User: A phenylalanine in the transcriptional regulator MraZ from Clostridia, one of an adjacent pair in a helix, meets a methionine of an 84-residue helical minibinder. How does this interface respond to mutation?

Target: MFLGEFIHSTDAKGRVFIPAKFREALGENFVVTRSVDHCLCVYPLSEWEKFTAKLDALPMVQARDVRRFFYSAASDASLDSQGRVLIPQVLRDYAKLEKDTVVIGVNSYIEIWAQSAWEAKKASEDAQSIENLMIALES

Starting binder: NVLMALVLIPDSALSYVMHTLAAKKGLDVEGKSDSEVKELIAENLELFEDLTETLFRIARAVQAEEQRQERERQRSRRGSRSHQ

Predicted starting complex, target first:
């Protein structure tokens, strides 16, 4: 269970500090992959298994590109002795990670954002309730 | 594509969203399982292209609401533990 926003940094080697609050639930080994929002997702192994079960339950032919999107970018990862994770260059490029980084909890998993991208994301989102969005879908 | 958005919708809302989406486009969803409705949507992807961005917004909104509810639960639990 991961909650909150934490401003951290990505170092020159591509290591991102994971908030101490998150480390126990994340475990020793976990998975990093990309998000459609151009950030990174960090899954504890148990949550990764649940996510892959969802991907594998999609219709095989029609969802091939969806599975490829997440699986081809997925990387096994672990924390170092200081609580940092090394993010592969390809994923750092995808998320455009910069020195100023935001690590956020999304209940079952963690997201890693460039700070500028996170601030732009928050600025662009309208405050809409789920009820209003569902009403729009239904109409 | 719409399947990408559907995989991102939390389980708490997924069944309702899929059935509503398919019914909106005139597909027969009565009595069908979630798996059957996913197949219907996948067989008719072009019908849902206009709703894909709305579905991504729904996924984000449900995620945000779950985070809000969990913060409230955590605040309650910490308050209770403080009394112990």
């Amino acid at each position: 269970m991961f909650l909150g926003e934490f401003i951290h940094s990505t170092d020159a080697k591509g290591r991102v500090f994971i908030p101490a609050k998150f480390r126990e639930a994340l475990g020793e080994n976990f998975v990093v992959t990309r998000s459609v929002d151009h950030c990174l997702c960090v899954y504890p192994l148990s949550e990764w298994e649940k996510f892959t079960a969802k991907l594998d339950a999609l219709p095989m032919v029609q969802a091939r590109d969806v599975r490829r999107f997440f699986y081809s970018a997925a990387s096994d990862a672990s924390l170092d002795s200081q609580g940092r994770v090394l993010i592969p260059q390809v994923l750092r490029d995808y998320a455009k990670l910069e020195k100023d980084t935001v690590v956020i909890g999304v209940n079952s998993y963690i997201e890693i954002w460039a700070q500028s991208a996170w601030e732009a994301k928050k600025a662009s989102e309208d405050a809409q309730s789920i009820e209003n969005l569902m009403i729009a879908l239904e109409s | 594509n719409v399947l990408m958005a559907l995989v991102l919708i939390p389980d708490s809302a997924l069944s309702y969203v899929m059935h509503t989406l398919a019914a909106k486009k005139g597909l027969d969803v009565e009595g069908k399982s979630d798996s059957e409705v996913k197949e219907l949507i996948a067989e008719n992807l072009e019908l849902f292209e206009d709703l894909t961005e709305t579905l991504f917004r729904i996924a984000r909104a449900v995620q945000a609401e779950e985070q809000r509810q969990e913060r409230e639960r955590q605040r309650s639990r910490r308050g209770s533990r403080s009394h112990q």

Model: Every structure and binding effect here is computed, not measured. That phenylalanine is the target's Phe70. Mutations are all in the binder, and each variant is compared with the template, the best design so far.

User: What does L45R/E65R do?

Model: It is predicted to be neutral. In helix 3, Arg45 trades leucine's packing against target Gln62 for a hydrogen bond to its backbone and a salt bridge with target Asp65. Arg65 stays against target Ile130 and pairs with Glu131. Exposed salt bridges often barely repay the cost of shedding water, which may apply here. The template stays.

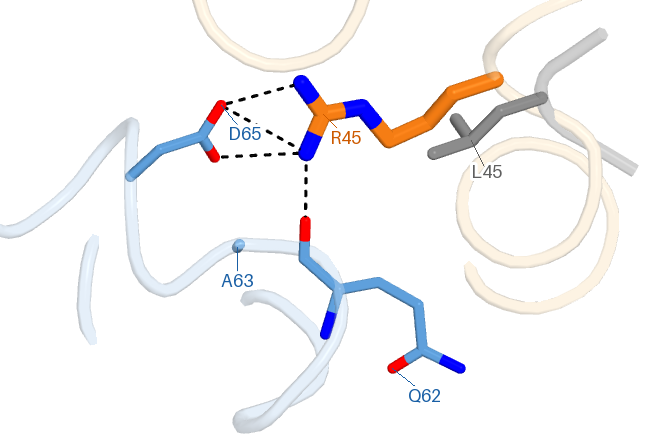
L45R near target Gln62, Ala63 and Asp65, with the old side chain gray, the new one orange and target residues blue. Throughout, dashed lines are the polar contacts of just the one model drawn; the text counts only contacts that most of the models share.

User: And M4L, in helix 1?

Model: Computed binding goes down. Met4 nestles among target Val36, Val66, Phe69 and Phe70, whereas the leucine variant cannot be placed reliably. This hydrophobic pocket may need a flexible, unbranched chain.

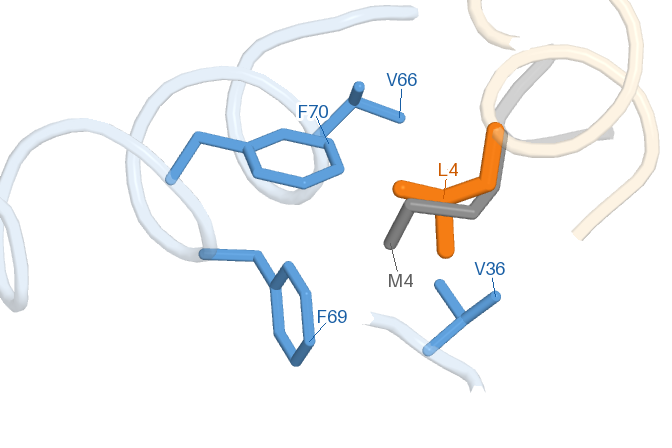
M4L with target Val36, Val66, Phe69 and Phe70.

User: How about Q67V?

Model: It is predicted to be beneficial and becomes the template. Both side chains reach from helix 3 to Val106, on a target strand. The partner is unchanged, but a nonpolar valine plausibly suits it better than an amide does.

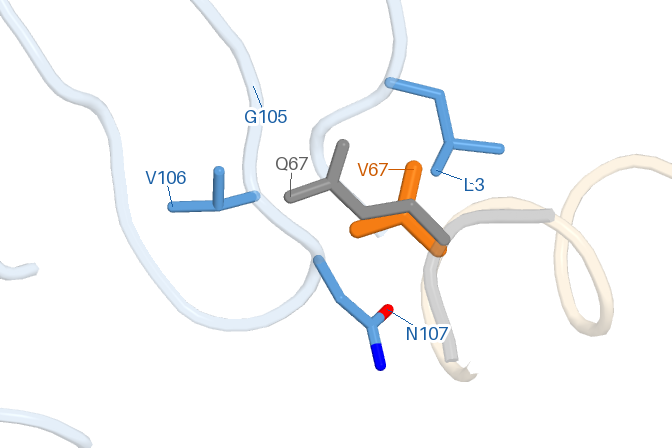
Q67V beside target Leu3, Gly105, Val106 and Asn107.

User: What happens with R60K?

Model: Computed binding goes down. Arg60 in helix 3 forms a salt bridge with target Asp37, close to the like-charged Lys121. Lysine keeps that bridge and also pairs with Glu111, so the contacts don't explain the loss.

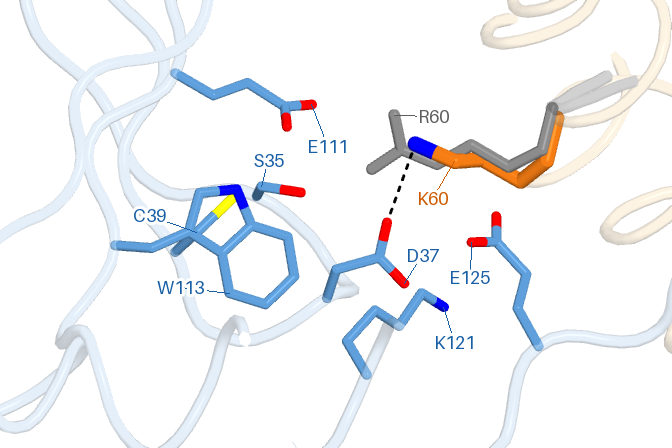
R60K among target residues including Asp37, Glu111 and Lys121.

User: And L3F/L14Q?

Model: Computed binding goes up, and both mutations enter the template. In helix 1, Leu3 touches target Gln62 and Ala63, while Phe3 covers Leu58, Pro59 and Ala63. In helix 2, Leu14 has no lasting contact and Gln14 just grazes target Lys54. Binder Lys38 also gains target Pro59. An aromatic ring could suit that nonpolar patch, but neither mutation is tested alone.

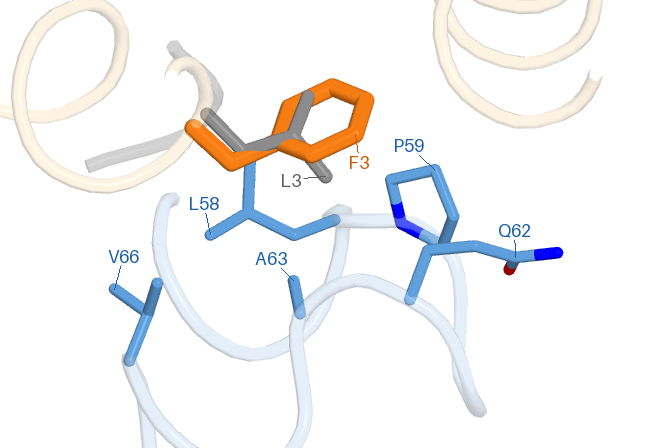
L3F with target Leu58, Pro59, Gln62, Ala63 and Val66.

User: What about K24R, in helix 2?

Model: Computed binding holds steady, so Lys24 stays. Lysine lies against target Leu137 and hydrogen-bonds to the Ser139 backbone. Arginine instead bonds to the Met134 backbone and pairs with Glu138, while binder Tyr16 and Thr20 lose their contacts with that glutamate. Gains and losses may cancel.

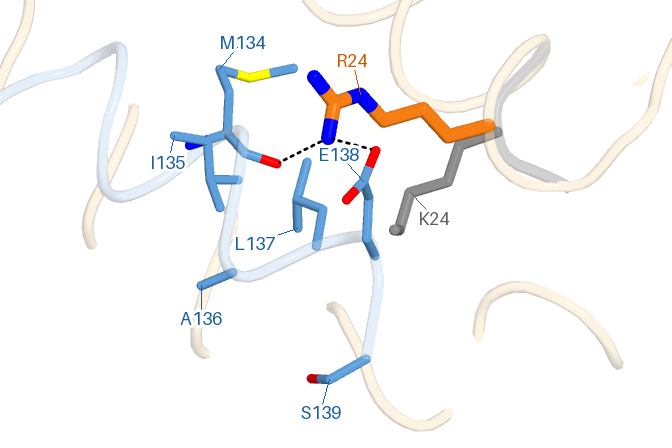
K24R along target residues Met134 to Ser139.

User: Does E39D change anything?

Model: It is predicted to be neutral and is not kept. Either acid at this helix 3 position only brushes target Pro59, so shortening it probably costs little.

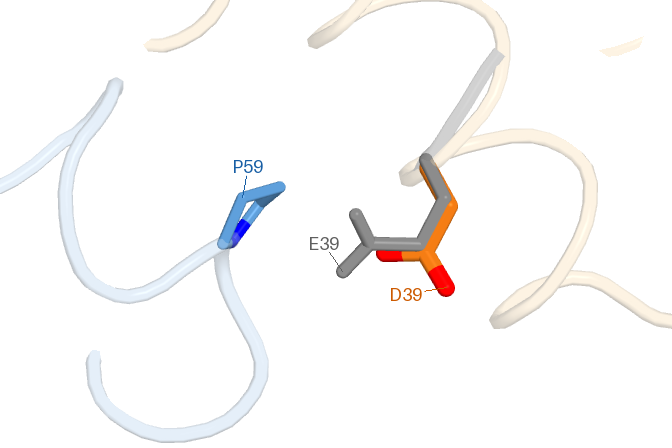
E39D beside target Pro59.

User: And Q63L/E70R?

Model: Computed binding goes down sharply, and the variant's placement is uncertain. In the template's helix 3, Gln63 touches target Val106 and hydrogen-bonds to Tyr109, while Glu70 rests against target Met1, Leu3 and Asn107. Leucine cannot make that hydrogen bond and arginine reverses a charge; either could be responsible.

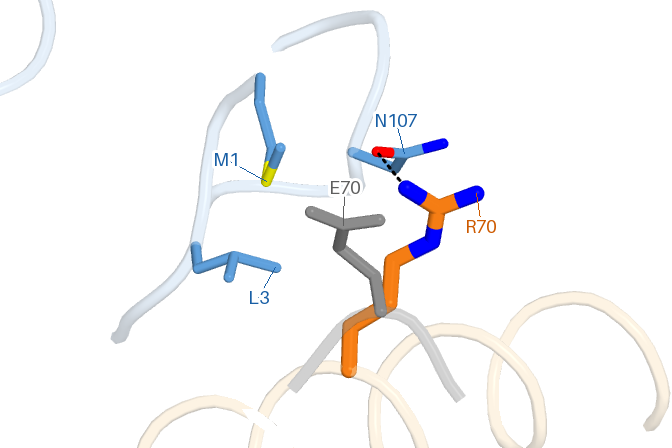
E70R with target Met1, Leu3 and Asn107.

User: What does E39R do?

Model: It is predicted to be deleterious. Glutamate's faint touch on target Pro59 gives way to no persistent contact, which hardly accounts for the drop. Since aspartate is tolerated, charge may matter, perhaps within the binder itself.

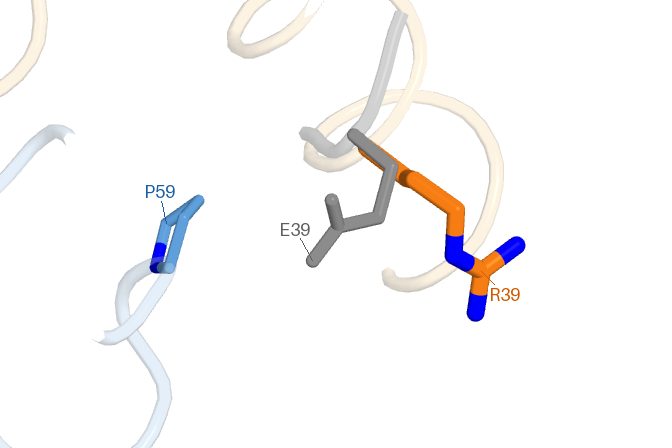
E39R near target Pro59.

User: How does L45D/F56L fare?

Model: Computed binding goes down steeply, with no dependable bound arrangement. In the template, Leu45 contacts target Gln62 and Phe56, also in helix 3, contacts Val36. Adding an acid and removing a ring could each weaken packing, and their effects cannot be separated.

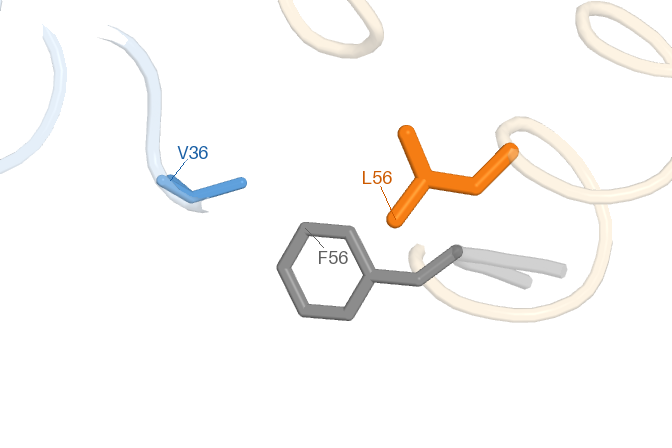
F56L near target Val36, with the variant laid onto the earlier design's pose.

User: And R57N?

Model: This mutation is predicted to be deleterious. From helix 3, Arg57 forms a salt bridge with target Asp126, hydrogen-bonds to Gln128 and leans on Leu133. Asparagine retains only Leu133, probably lacking the length and charge to engage that target loop.

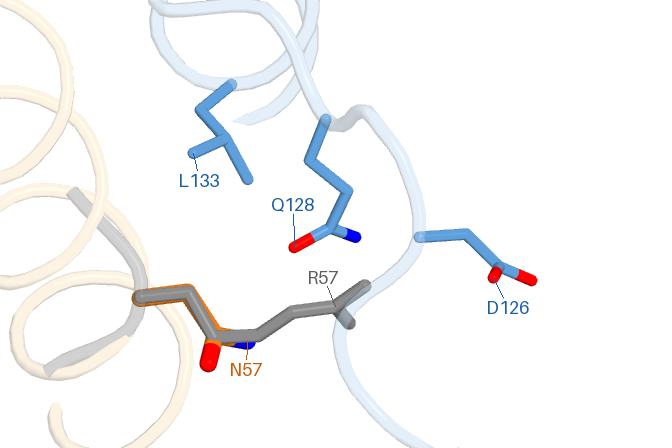
R57N with target Asp126, Gln128 and Leu133.

User: What about A42H/V62A, both in helix 3?

Model: The pair is predicted to be strongly deleterious, and its position on the target is unresolved. The template's Ala42 fits against target Pro59 and Gln62, while Val62 skims Ile130. Histidine might crowd a close fit, though the smaller residue at 62 could also contribute.

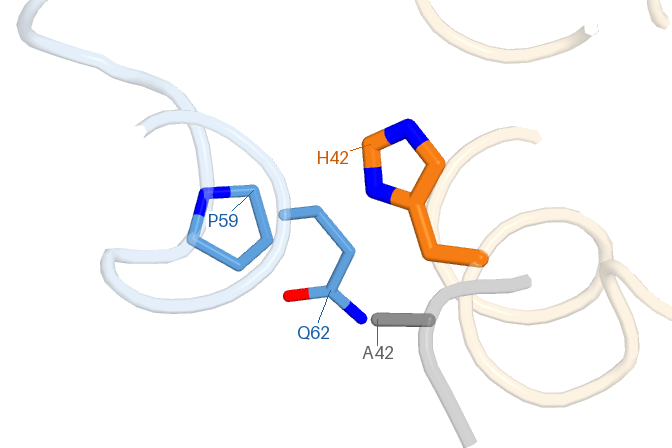
A42H beside target Pro59 and Gln62.

User: And M4Y/V62L?

Model: Computed binding goes down. Tyr4 keeps target Val66 and Phe69 and hydrogen-bonds to the Asp65 backbone, but lacks methionine's contacts with Val36 and Phe70. Leu62 loses valine's light touch on target Ile130, and binder Arg57 loses its bridge to Asp126. Poorer pocket filling would fit the M4L result, although tyrosine's effect is not isolated.

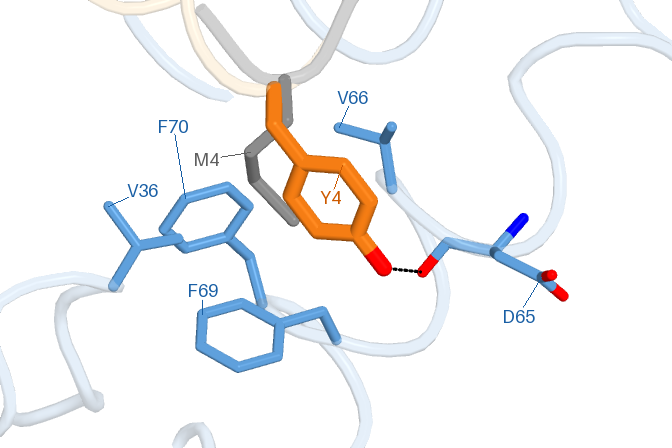
M4Y with target Val36, Asp65, Val66, Phe69 and Phe70.

User: What does L45F do?

Model: Computed binding is about unchanged, and Leu45 stays. Phenylalanine lies against target Gln62 just as leucine does, so the larger ring seems to find nothing more to cover.

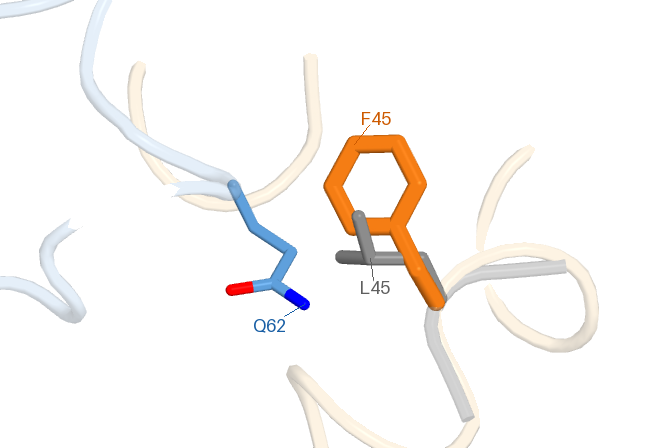
L45F next to target Gln62.

User: How about F3M/T20G?

Model: Computed binding goes down by a large margin. Met3 touches target Val66 in place of the ring's Leu58, Pro59 and Ala63. In helix 2, Thr20 contacts target Leu137 and Glu138, whereas glycine scarcely reaches Leu137 and may loosen the helix. Both sites lose packing, so neither can be singled out.

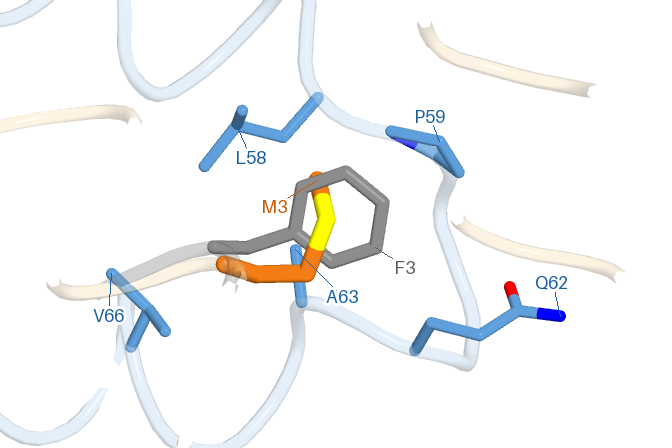
F3M with target Leu58, Pro59, Gln62, Ala63 and Val66.

User: And T54L?

Model: It is predicted to be beneficial, giving a new template. In helix 3, Thr54 hardly reaches target Leu133, while leucine settles against Ala136 and Leu137. Binder Val17 also gains Leu137, although Ile58 loses Met134 and Ala61 loses Ile130. The longer nonpolar chain probably covers this hydrophobic target helix better.

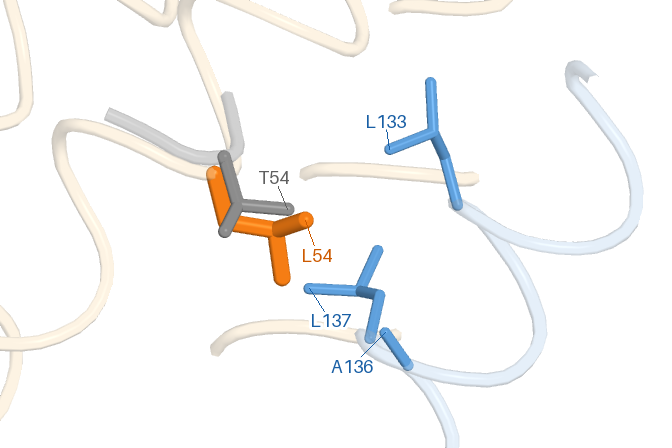
T54L with target Leu133, Ala136 and Leu137.

User: What does E39D do on this template?

Model: It is again predicted to be neutral and is not kept. Glu39 now has no regular target contact, and aspartate merely grazes target Pro59, consistent with a peripheral position.

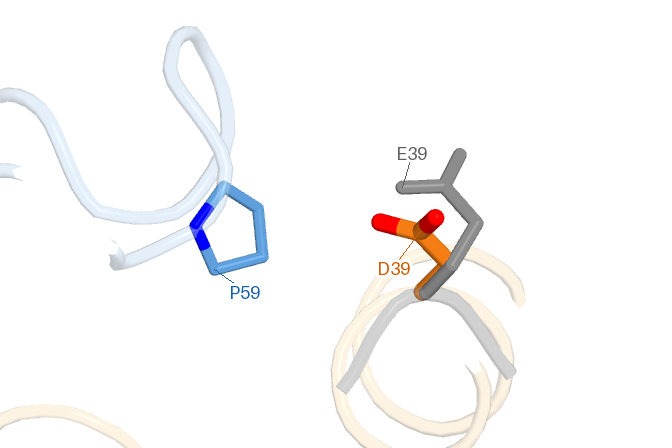
E39D and target Pro59.

User: Which design is best overall?

Model: The one carrying L3F/L14Q/T54L/Q67V. Its computed binding is far above that of the start, and its interface is predicted with confidence.

Final binder: NVFMALVLIPDSAQSYVMHTLAAKKGLDVEGKSDSEVKELIAENLELFEDLTELLFRIARAVQAEEVRQERERQRSRRGSRSHQ

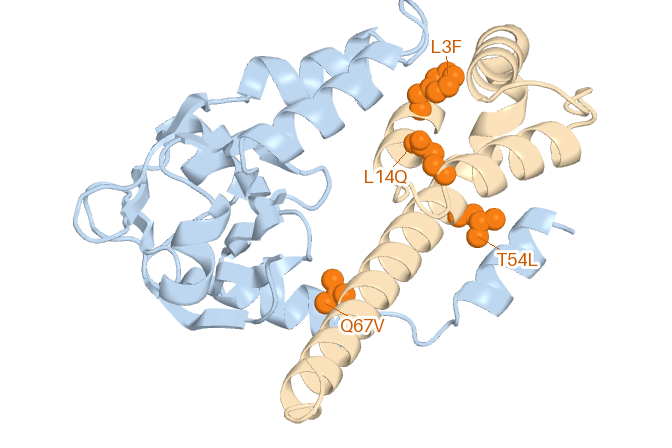
The final complex, with the target pale blue, the binder pale orange and side chains that differ from the start as orange spheres.

User: What does this target want from a binder?

Model: The predictions favor nonpolar side chains fitted to its hydrophobic patches. That means binder Met4 in the pocket of target Val36, Val66, Phe69 and Phe70, binder Leu54 against Ala136 and Leu137, and binder Val67 against Val106. Binder Phe3 over target Leu58 and Pro59 is also favored, though its evidence comes only from paired mutations.

Among polar contacts, they favor binder Arg57 reaching target Asp126 and Gln128, and arginine over lysine at binder position 60, by target Asp37. Binder Thr20, Ala42, Phe56, Gln63 and Glu70 are prudent to keep, since each is replaced in a pair with a large predicted loss.

Binder position 24 accepts lysine or arginine, 39 either acid, and 45 leucine or phenylalanine. The predictions argue against replacing Met4 with leucine, shortening Arg57 to asparagine or putting arginine at 39, and no variant here that adds a salt bridge improves computed binding.